# Binding the sheet edge of a bacterial RraB domain protein

An exposed β-sheet edge poses a mixed chemical problem: its backbone needs hydrogen-bond partners, while the side chains around it need a blend of nonpolar and polar neighbours. The site on this target, a bacterial regulator of ribonuclease activity B (RraB) domain-containing protein, has a helix on one side and an aromatic sheet face, bordered by acidic residues and a serine-containing loop, on the other.

Target sequence: MGIFKFFSNEPKKFVPRESFVEITNRQLTMTPQTLMQLRKYNVTPEKELKLEFFFYTNTSAKADALATALLNRSYQVNHGPSASDKNIQIITGWTAKFPMNDSSVLEWTKDMCELGFEHDCEFDGWGTNPEQ

Starting minibinder, 77 residues: MVIRKPIEKPYKLQDINIIINADEVIVFIEKVDTEYGPIYFVEIYWEEEENGEIKSKRYIIGPGYLHQKELEAVLSQ

Predicted complex (target, then binder):
């Protein structure tokens, strides 16, 4: 993680635009491979699953704002200090069930990356229980 | 890489909101080299008894930096 090293009179940026572009490319590139792992456990493209999402940021104010935006989109959301680094805030939650075809998950992933960037939060991927 | 780890149920992973009702987890880790560096796919597997029957449970994690750090902490115990 690139923590802010620059002297600045402005609030510290957690996800600069260049990082947002790299995060989005990484997430979209890896989504089909993650889905291919799920296919091994009978997650067909038509199967509907809830996904657990993960975002990170460097202030509780940014985490609160993203959590509110996620709640307004009917996600289940929790946030607080990360267990691995108390100077980092984590925002997590669950989607409703939706189909696990590549295009649906790719569209959702892109939306999560963009929503995170709007709130200076890094989307750090997702996990799931394939037998839910 | 495959790691078999004893745990004390109920076990809650930090930063991943699942509860594991088992005395052991098995963690499968697959490293994939990409143009964005190495990434890790992780499967957490365990078995629970429900109504006298053993049920397989699993959690699949795609590429991420910080929830990979939680798994590294578990692996170092």
């Amino acid at each position: 993680m690139g923590i802010f090293k620059f002297f600045s009179n402005e609030p510290k940026k957690f996800v600069p635009r260049e990082s947002f572009v790299e995060i989005t490319n990484r997430q979209l590139t890896m989504t089909p491979q993650t889905l291919m792992q799920l296919r091994k456990y009978n997650v067909t493209p038509e199967k509907e699953l809830k996904l657990e999402f993960f975002f990170y940021t460097n202030t509780s104010a940014k985490a609160d704002a993203l959590a509110t935006a996620l709640l307004n989109r009917s996600y289940q959301v929790n946030h607080g200090p990360s267990a691995s680094d108390k100077n980092i805030q984590i925002i997590t939650g669950w989607t409703a069930k939706f189909p696990m075809n590549d295009s649906s998950v790719l569209e959702w992933t892109k939306d999560m990356c963009e929503l995170g960037f709007e709130h200076d939060c890094e989307f750090d991927g997702w996990g799931t229980n394939p037998e839910q | 890489m495959v790691i078999r780890k004893p745990i004390e149920k109920p076990y809650k992973l930090q930063d991943i909101n699942i509860i594991i009702n088992a005395d052991e987890v098995i963690v499968f880790i697959e490293k994939v080299d990409t143009e964005y560096g190495p990434i890790y796919f992780v499967e957490i597997y365990w078995e629970e008894e429900e109504n006298g029957e053993i049920k397989s449970k699993r959690y699949i994690i795609g590429p991420g930096y910080l929830h990979q750090k939680e798994l590294e902490a578990v692996l170092s115990q």

All structures and binding changes here come from computational prediction, not measurement. Each trial modifies the template, meaning the best design so far, and is compared with it. Substitutions always refer to the binder.

## The sheet edge and its flanks

Trial 1 makes Glu30Met, replacing a strand residue that only grazes target Gln37. The substitution is predicted to be neutral and is not kept. Methionine makes equally marginal contact, suggesting that this position is too peripheral for its charge to matter much.

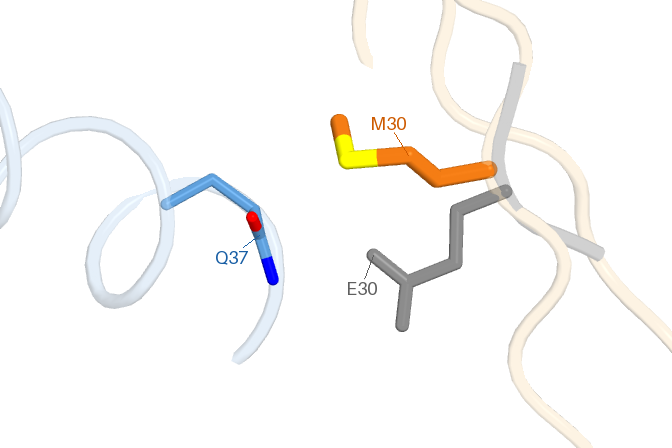
Glu30Met beside target Gln37, with the old side chain in gray, the new one in orange and target residues in blue. The close-ups each come from a single predicted structure, whose polar contacts are dashed; some don't hold up in repeat predictions, and the text doesn't count them.

Trial 2 combines Asn17Lys/Glu43Trp/Tyr59Leu. In the template, loop residue Asn17 hydrogen-bonds to target Glu52 and Thr92, and strand residue Glu43 to target Tyr41. Binder Tyr59, on the strand that pairs with the target, bonds to target Glu52 and lies against Trp94, Gly127 and Thr128. The variant scores below the template and is dropped. Lysine finds no stable partner, tryptophan rests on target Tyr41 without a hydrogen bond, and leucine reaches only target Thr128. Any of these losses could contribute.

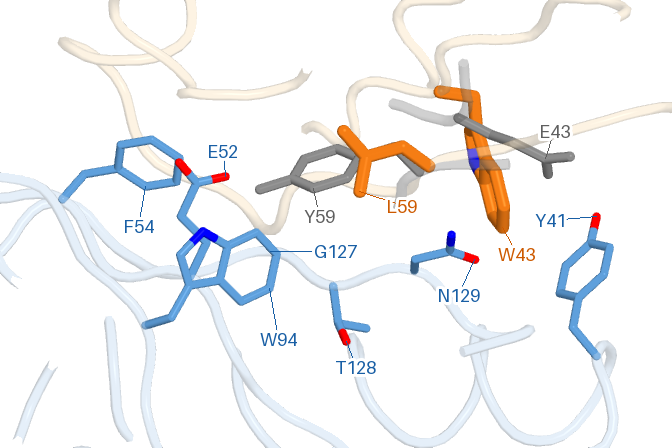
Tyr59Leu and Glu43Trp among target Tyr41, Glu52, Trp94 and Thr128.

Trial 3 tests Arg58Leu/Gly62Pro/Val74Leu. On the binder's pairing strand, Arg58 lies against target Tyr41 and Pro130 and forms a salt bridge with target Glu131, while Gly62 bonds backbone to backbone with target Trp126. Val74, in the binder's helix, has no lasting target contact. Predicted affinity is lower, so the template stays. The salt bridge and backbone bond both disappear, proline touches target Met30, and position 74 remains out of contact. Proline lacks an amide hydrogen and fits strands poorly, making it a plausible cause, though it is not tested alone.

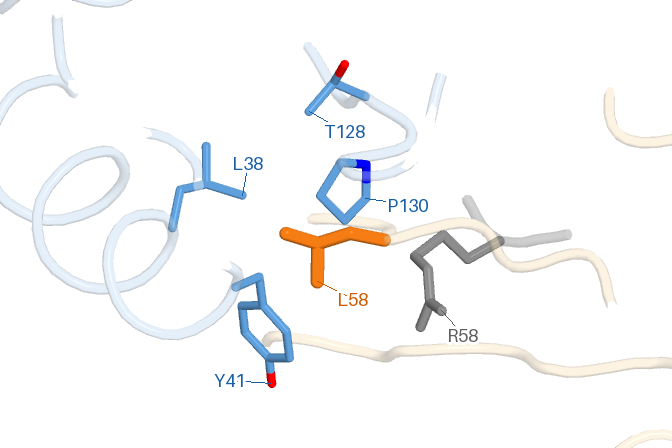
Arg58Leu near target Leu38, Tyr41 and Pro130, with the old binder superimposed on the new pose.

Trial 4 isolates Tyr59Leu, replacing the ring that spans target Glu52, Trp94, Gly127 and Thr128. The modelled interface deteriorates sharply, and the variant is set aside. The binder can no longer be placed reliably, so its new contacts cannot be read. Leucine probably lacks the reach and flat surface this spot favors, although why it costs less within trial 2 is unexplained.

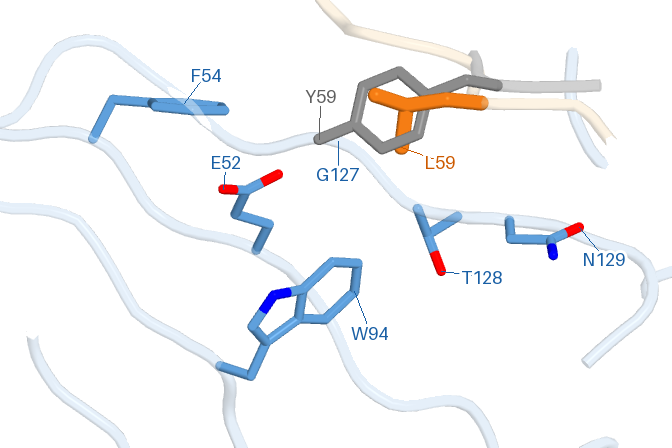
Tyr59Leu with target Glu52, Phe54, Trp94, Gly127 and Thr128.

Trial 5 makes Asn17Phe, exchanging the amide that bonds to target Glu52 and Thr92 for a ring. This is predicted to be deleterious and is not retained. Phenylalanine has no persistent contact with the target; the cost may come from its bulk in the loop as well as from the missing bonds.

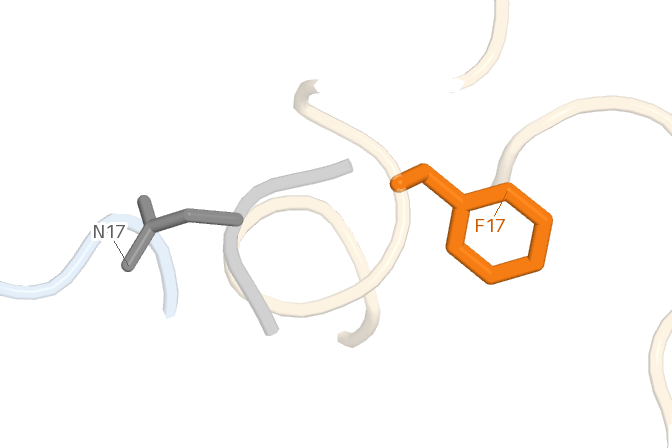
Asn17Phe with the old binder superimposed on the new pose and no target residue near enough to draw.

Trial 6 introduces Asn17Thr/Arg58Tyr/Tyr65Lys. Besides the binder's partners for target Glu52 and Glu131, this alters a helix residue whose backbone bonds to target Asp124. The variant scores about level with the template, which remains. Threonine loses the asparagine's contacts, tyrosine covers target Tyr41, Pro130 and Glu131, and lysine keeps the backbone bond while approaching the like-charged target Arg26. Neither the bonds at position 17 nor the salt bridge seem indispensable, though the substitutions could offset one another.

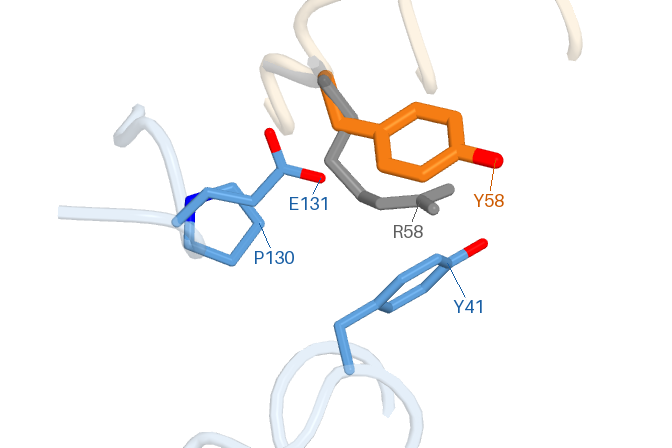
Arg58Tyr against target Tyr41, Pro130 and Glu131.

## The end of the pairing strand and the binder's helix

Trial 7 makes Pro63Phe at the end of the pairing strand, where proline rests on target Met30 and its backbone bonds to target Gln27. The variant scores far above the template and replaces it. Phenylalanine itself only brushes target Met30, Asp124 and Gly125, but binder Ile61 now packs against target Phe54 and Trp126, and the backbone of binder Tyr36 bonds to target Arg26. Some contacts of binder Asp15 and Asn17 are lost. The ring's light contacts hardly explain such a gain; releasing proline's backbone constraint may let the strand settle more closely.

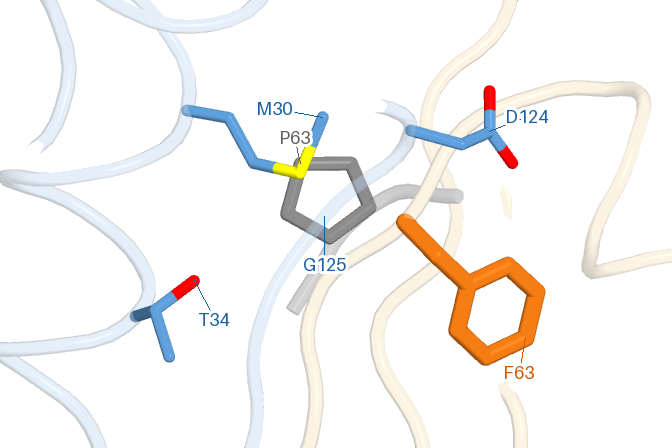
Pro63Phe near target Met30, Thr34, Asp124 and Gly125.

Trial 8 tests Glu70Asn in the binder's helix. In this template, glutamate touches target Tyr56 and hydrogen-bonds to the target loop Ser82, Ala83 and Ser84. Predicted affinity is essentially unchanged, and glutamate stays. Asparagine preserves the bonds to target Ala83 and Ser84, so the loop appears not to require a charged partner.

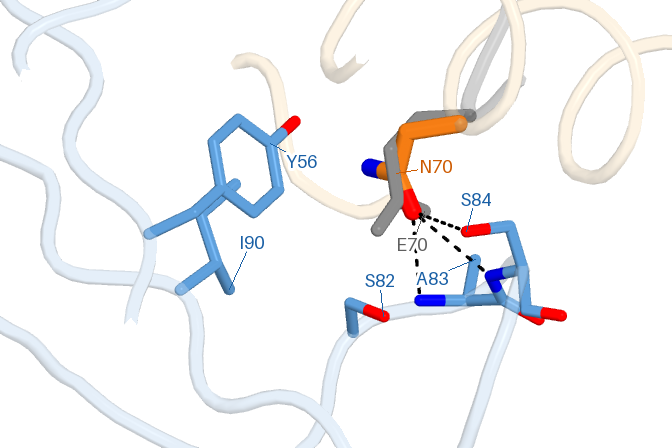
Glu70Asn beside target Tyr56, Ser82, Ala83 and Ser84.

Trial 9, His67Met, changes a helix residue that sits on target Phe54 and Tyr56 and hydrogen-bonds to the latter. The substitution is predicted to be tolerated, without a gain, and is not adopted. Methionine keeps the packing and a backbone bond to target Asp124. Covering these rings may matter more than the side-chain hydrogen bond.

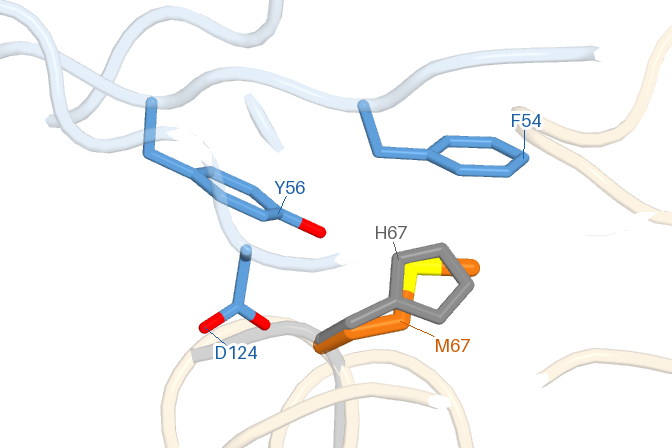
His67Met with target Phe54, Tyr56 and Asp124.

## The aromatic sheet face and the target's helix

Trial 10 makes Ile61Tyr on the pairing strand, where isoleucine contacts target Phe54, Trp126 and Gly127. The modelled interface improves, and this becomes the template. Tyrosine lies against target Phe54 and Gly127 and bonds to target Glu52, which binder Tyr59 releases. Either the broader ring or its hydroxyl could account for the gain.

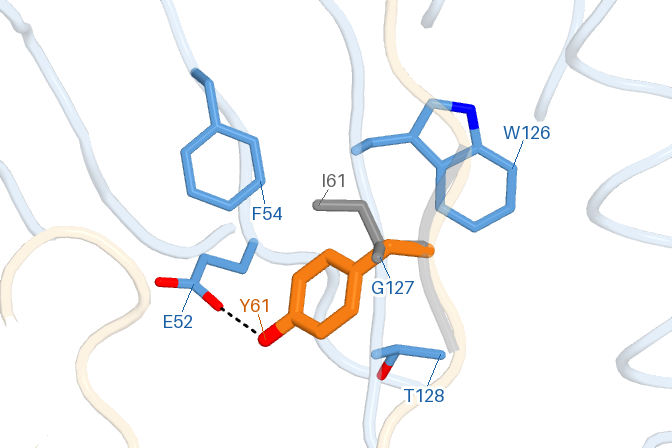
Ile61Tyr among target Glu52, Phe54, Trp126 and Gly127.

Trial 11, Ile39Ala, shortens a strand residue touching Arg26 and Met30 on the target's helix. It is predicted to be neutral and is not carried forward. Alanine still reaches target Met30, which suggests that the extra bulk contributes little.

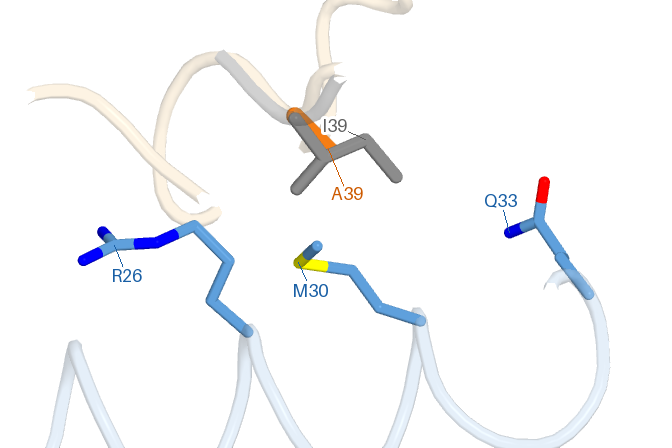
Ile39Ala facing target Arg26, Met30 and Gln33.

Trial 12 rewrites the pairing strand with Tyr59Phe/Ile60His/Tyr61Arg. Binder Tyr59 contacts target Trp94, Thr128 and Asn129; binder Ile60 nestles among target Leu38, Tyr41 and Pro130; and binder Tyr61 meets target Glu52, Phe54 and Gly127. Predicted affinity is much lower, and the template stands. Yet phenylalanine packs broadly, histidine keeps isoleucine's neighbours, and arginine forms a salt bridge with target Asp124. Meanwhile, binder Gly64 and Leu66 lose their backbone bonds to that aspartate. Arginine may compete with them, or polar histidine may be costly to bury; the trial cannot separate these effects.

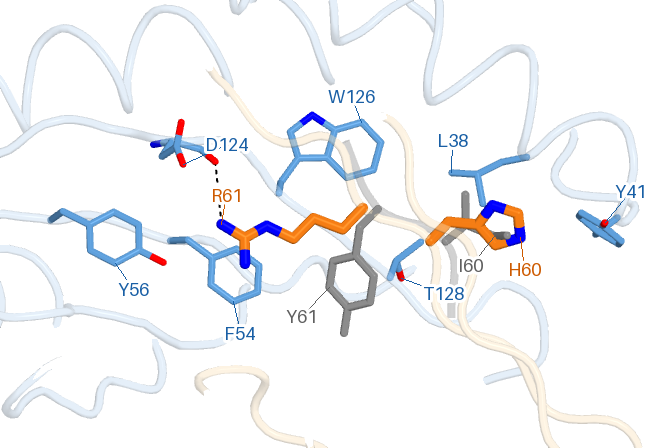
Ile60His and Tyr61Arg with target Leu38, Tyr41, Phe54, Asp124 and Trp126.

Trial 13, Tyr61Phe, removes just the hydroxyl that bonds to target Glu52. The modelled interface holds steady, and tyrosine remains in the template. Phenylalanine keeps the packing against target Phe54 and Gly127, pointing to the ring as the likely source of the gain in trial 10.

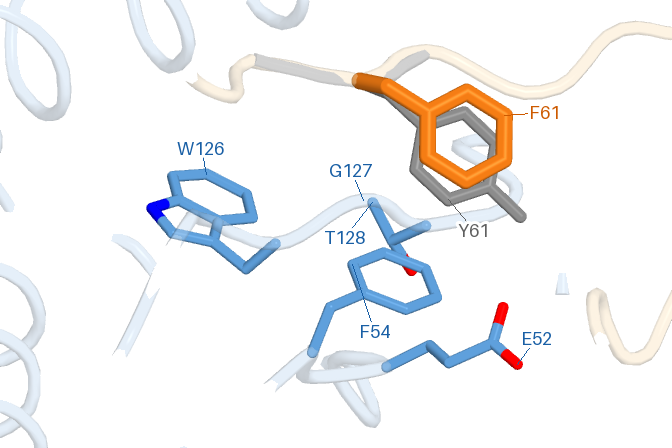
Tyr61Phe near target Glu52, Phe54 and Gly127.

## The serine loop and the rim

Trial 14 combines Ile16Val/Arg58Gln/Glu70Arg. Binder loop residue Ile16 skims target Glu52 and Phe54, binder Arg58 meets target Tyr41, Pro130 and Glu131, and binder Glu70 bonds to the serine loop. The set is predicted to be neutral and is left out. Valine stays marginal, glutamine touches only target Tyr41, and arginine lies against target Tyr56 and Ile90 without bonding to the loop. Water may readily replace these polar contacts.

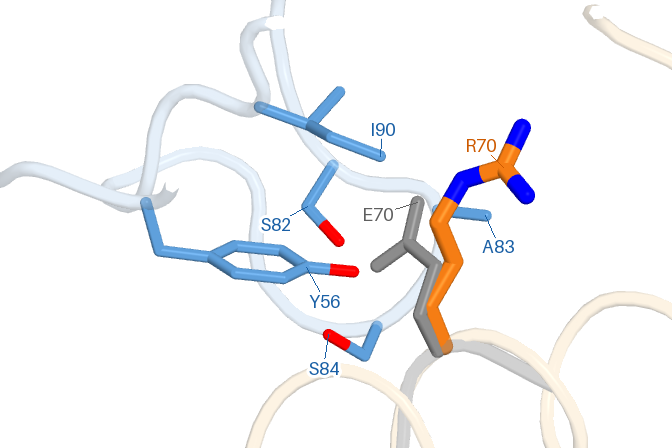
Glu70Arg with target Tyr56, Ser82, Ser84 and Ile90.

Trial 15 tests Ile16Phe/Tyr65Glu/Glu70Asn. The isoleucine lightly touches target Glu52 and Phe54, the tyrosine grazes target Asp124, and the glutamate bonds to target Ser82, Ala83 and Ser84. The combination is predicted to be advantageous and becomes the template. Positions 16 and 65 still make scant contact, while asparagine bonds to target Ala83 and Ser84. Binder Gln14 and Asp15 also regain contact with target Ala83. Since Glu70Asn alone is neutral on an earlier template, the benefit may depend on its companions or the changed background; no single substitution can be credited.

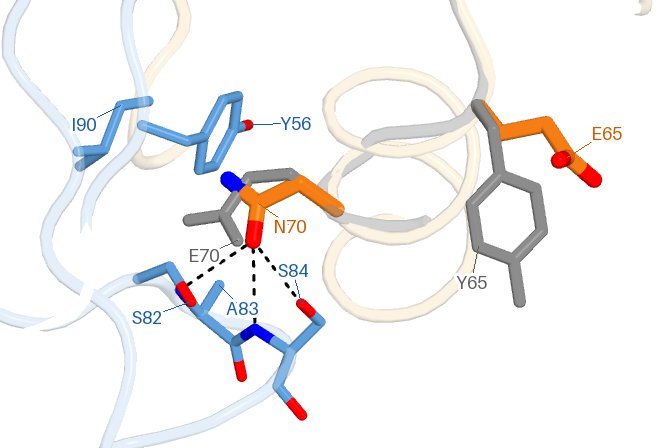
Glu70Asn and Tyr65Glu, shown with target Tyr56, Ala83 and Ser84.

Trial 16 makes Tyr36Asn/Leu66Arg/Asn70Thr. Binder loop residue Tyr36 rests on target Asn25 and Arg26, binder helix residue Leu66 on target Phe14, Tyr56, Glu122 and Asp124, and binder Asn70 bonds to the serine loop. Predicted affinity is about the same, so the template is retained. The new asparagine keeps tyrosine's partners, arginine adds a salt bridge with target Glu122, and threonine trades the loop for a bond to target Tyr56. These exchanges may cancel, or each may matter little.

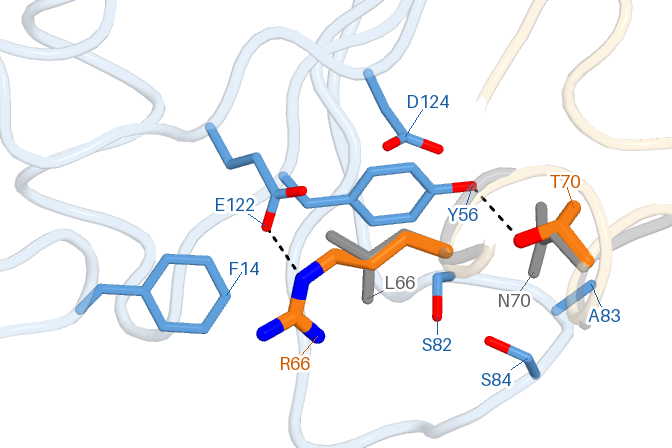
Leu66Arg and Asn70Thr among target Phe14, Tyr56, Ser84 and Glu122.

## The whole interface

The best design comes from trial 15. It carries Ile16Phe/Ile61Tyr/Pro63Phe/Tyr65Glu/Glu70Asn and scores far above the start, with a confidently predicted interface.

Final sequence: MVIRKPIEKPYKLQDFNIIINADEVIVFIEKVDTEYGPIYFVEIYWEEEENGEIKSKRYIYGFGELHQKNLEAVLSQ

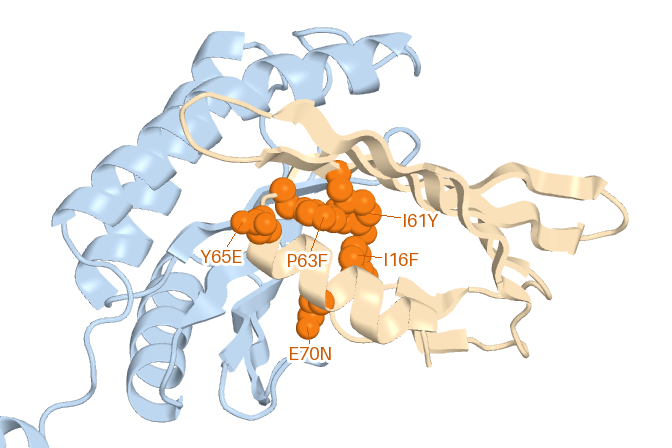
The final complex, with the target in pale blue, the binder in pale orange and side chains that differ from the start as orange spheres.

The predictions favor a binder strand whose positions 60 and 62 pair with the backbone of target Thr128 and Trp126, followed by backbone bonds to target Asp124. Along that strand they favor tyrosine at 59 against target Trp94, tyrosine or phenylalanine at 61 against target Phe54, and phenylalanine over proline at 63. Nonpolar Ile60 and small Gly62 are prudent to keep in the binder, although neither is varied alone. Binder position 67 can cover the target's aromatic face with histidine or methionine, while positions 30, 39, 58 and 70 appear permissive.

The predictions argue against leucine at 59 and phenylalanine at 17 and, less certainly, against proline at 62 or polar and charged replacements at 60 and 61. Overall, they favor backbone pairing and aromatic packing over additional salt bridges.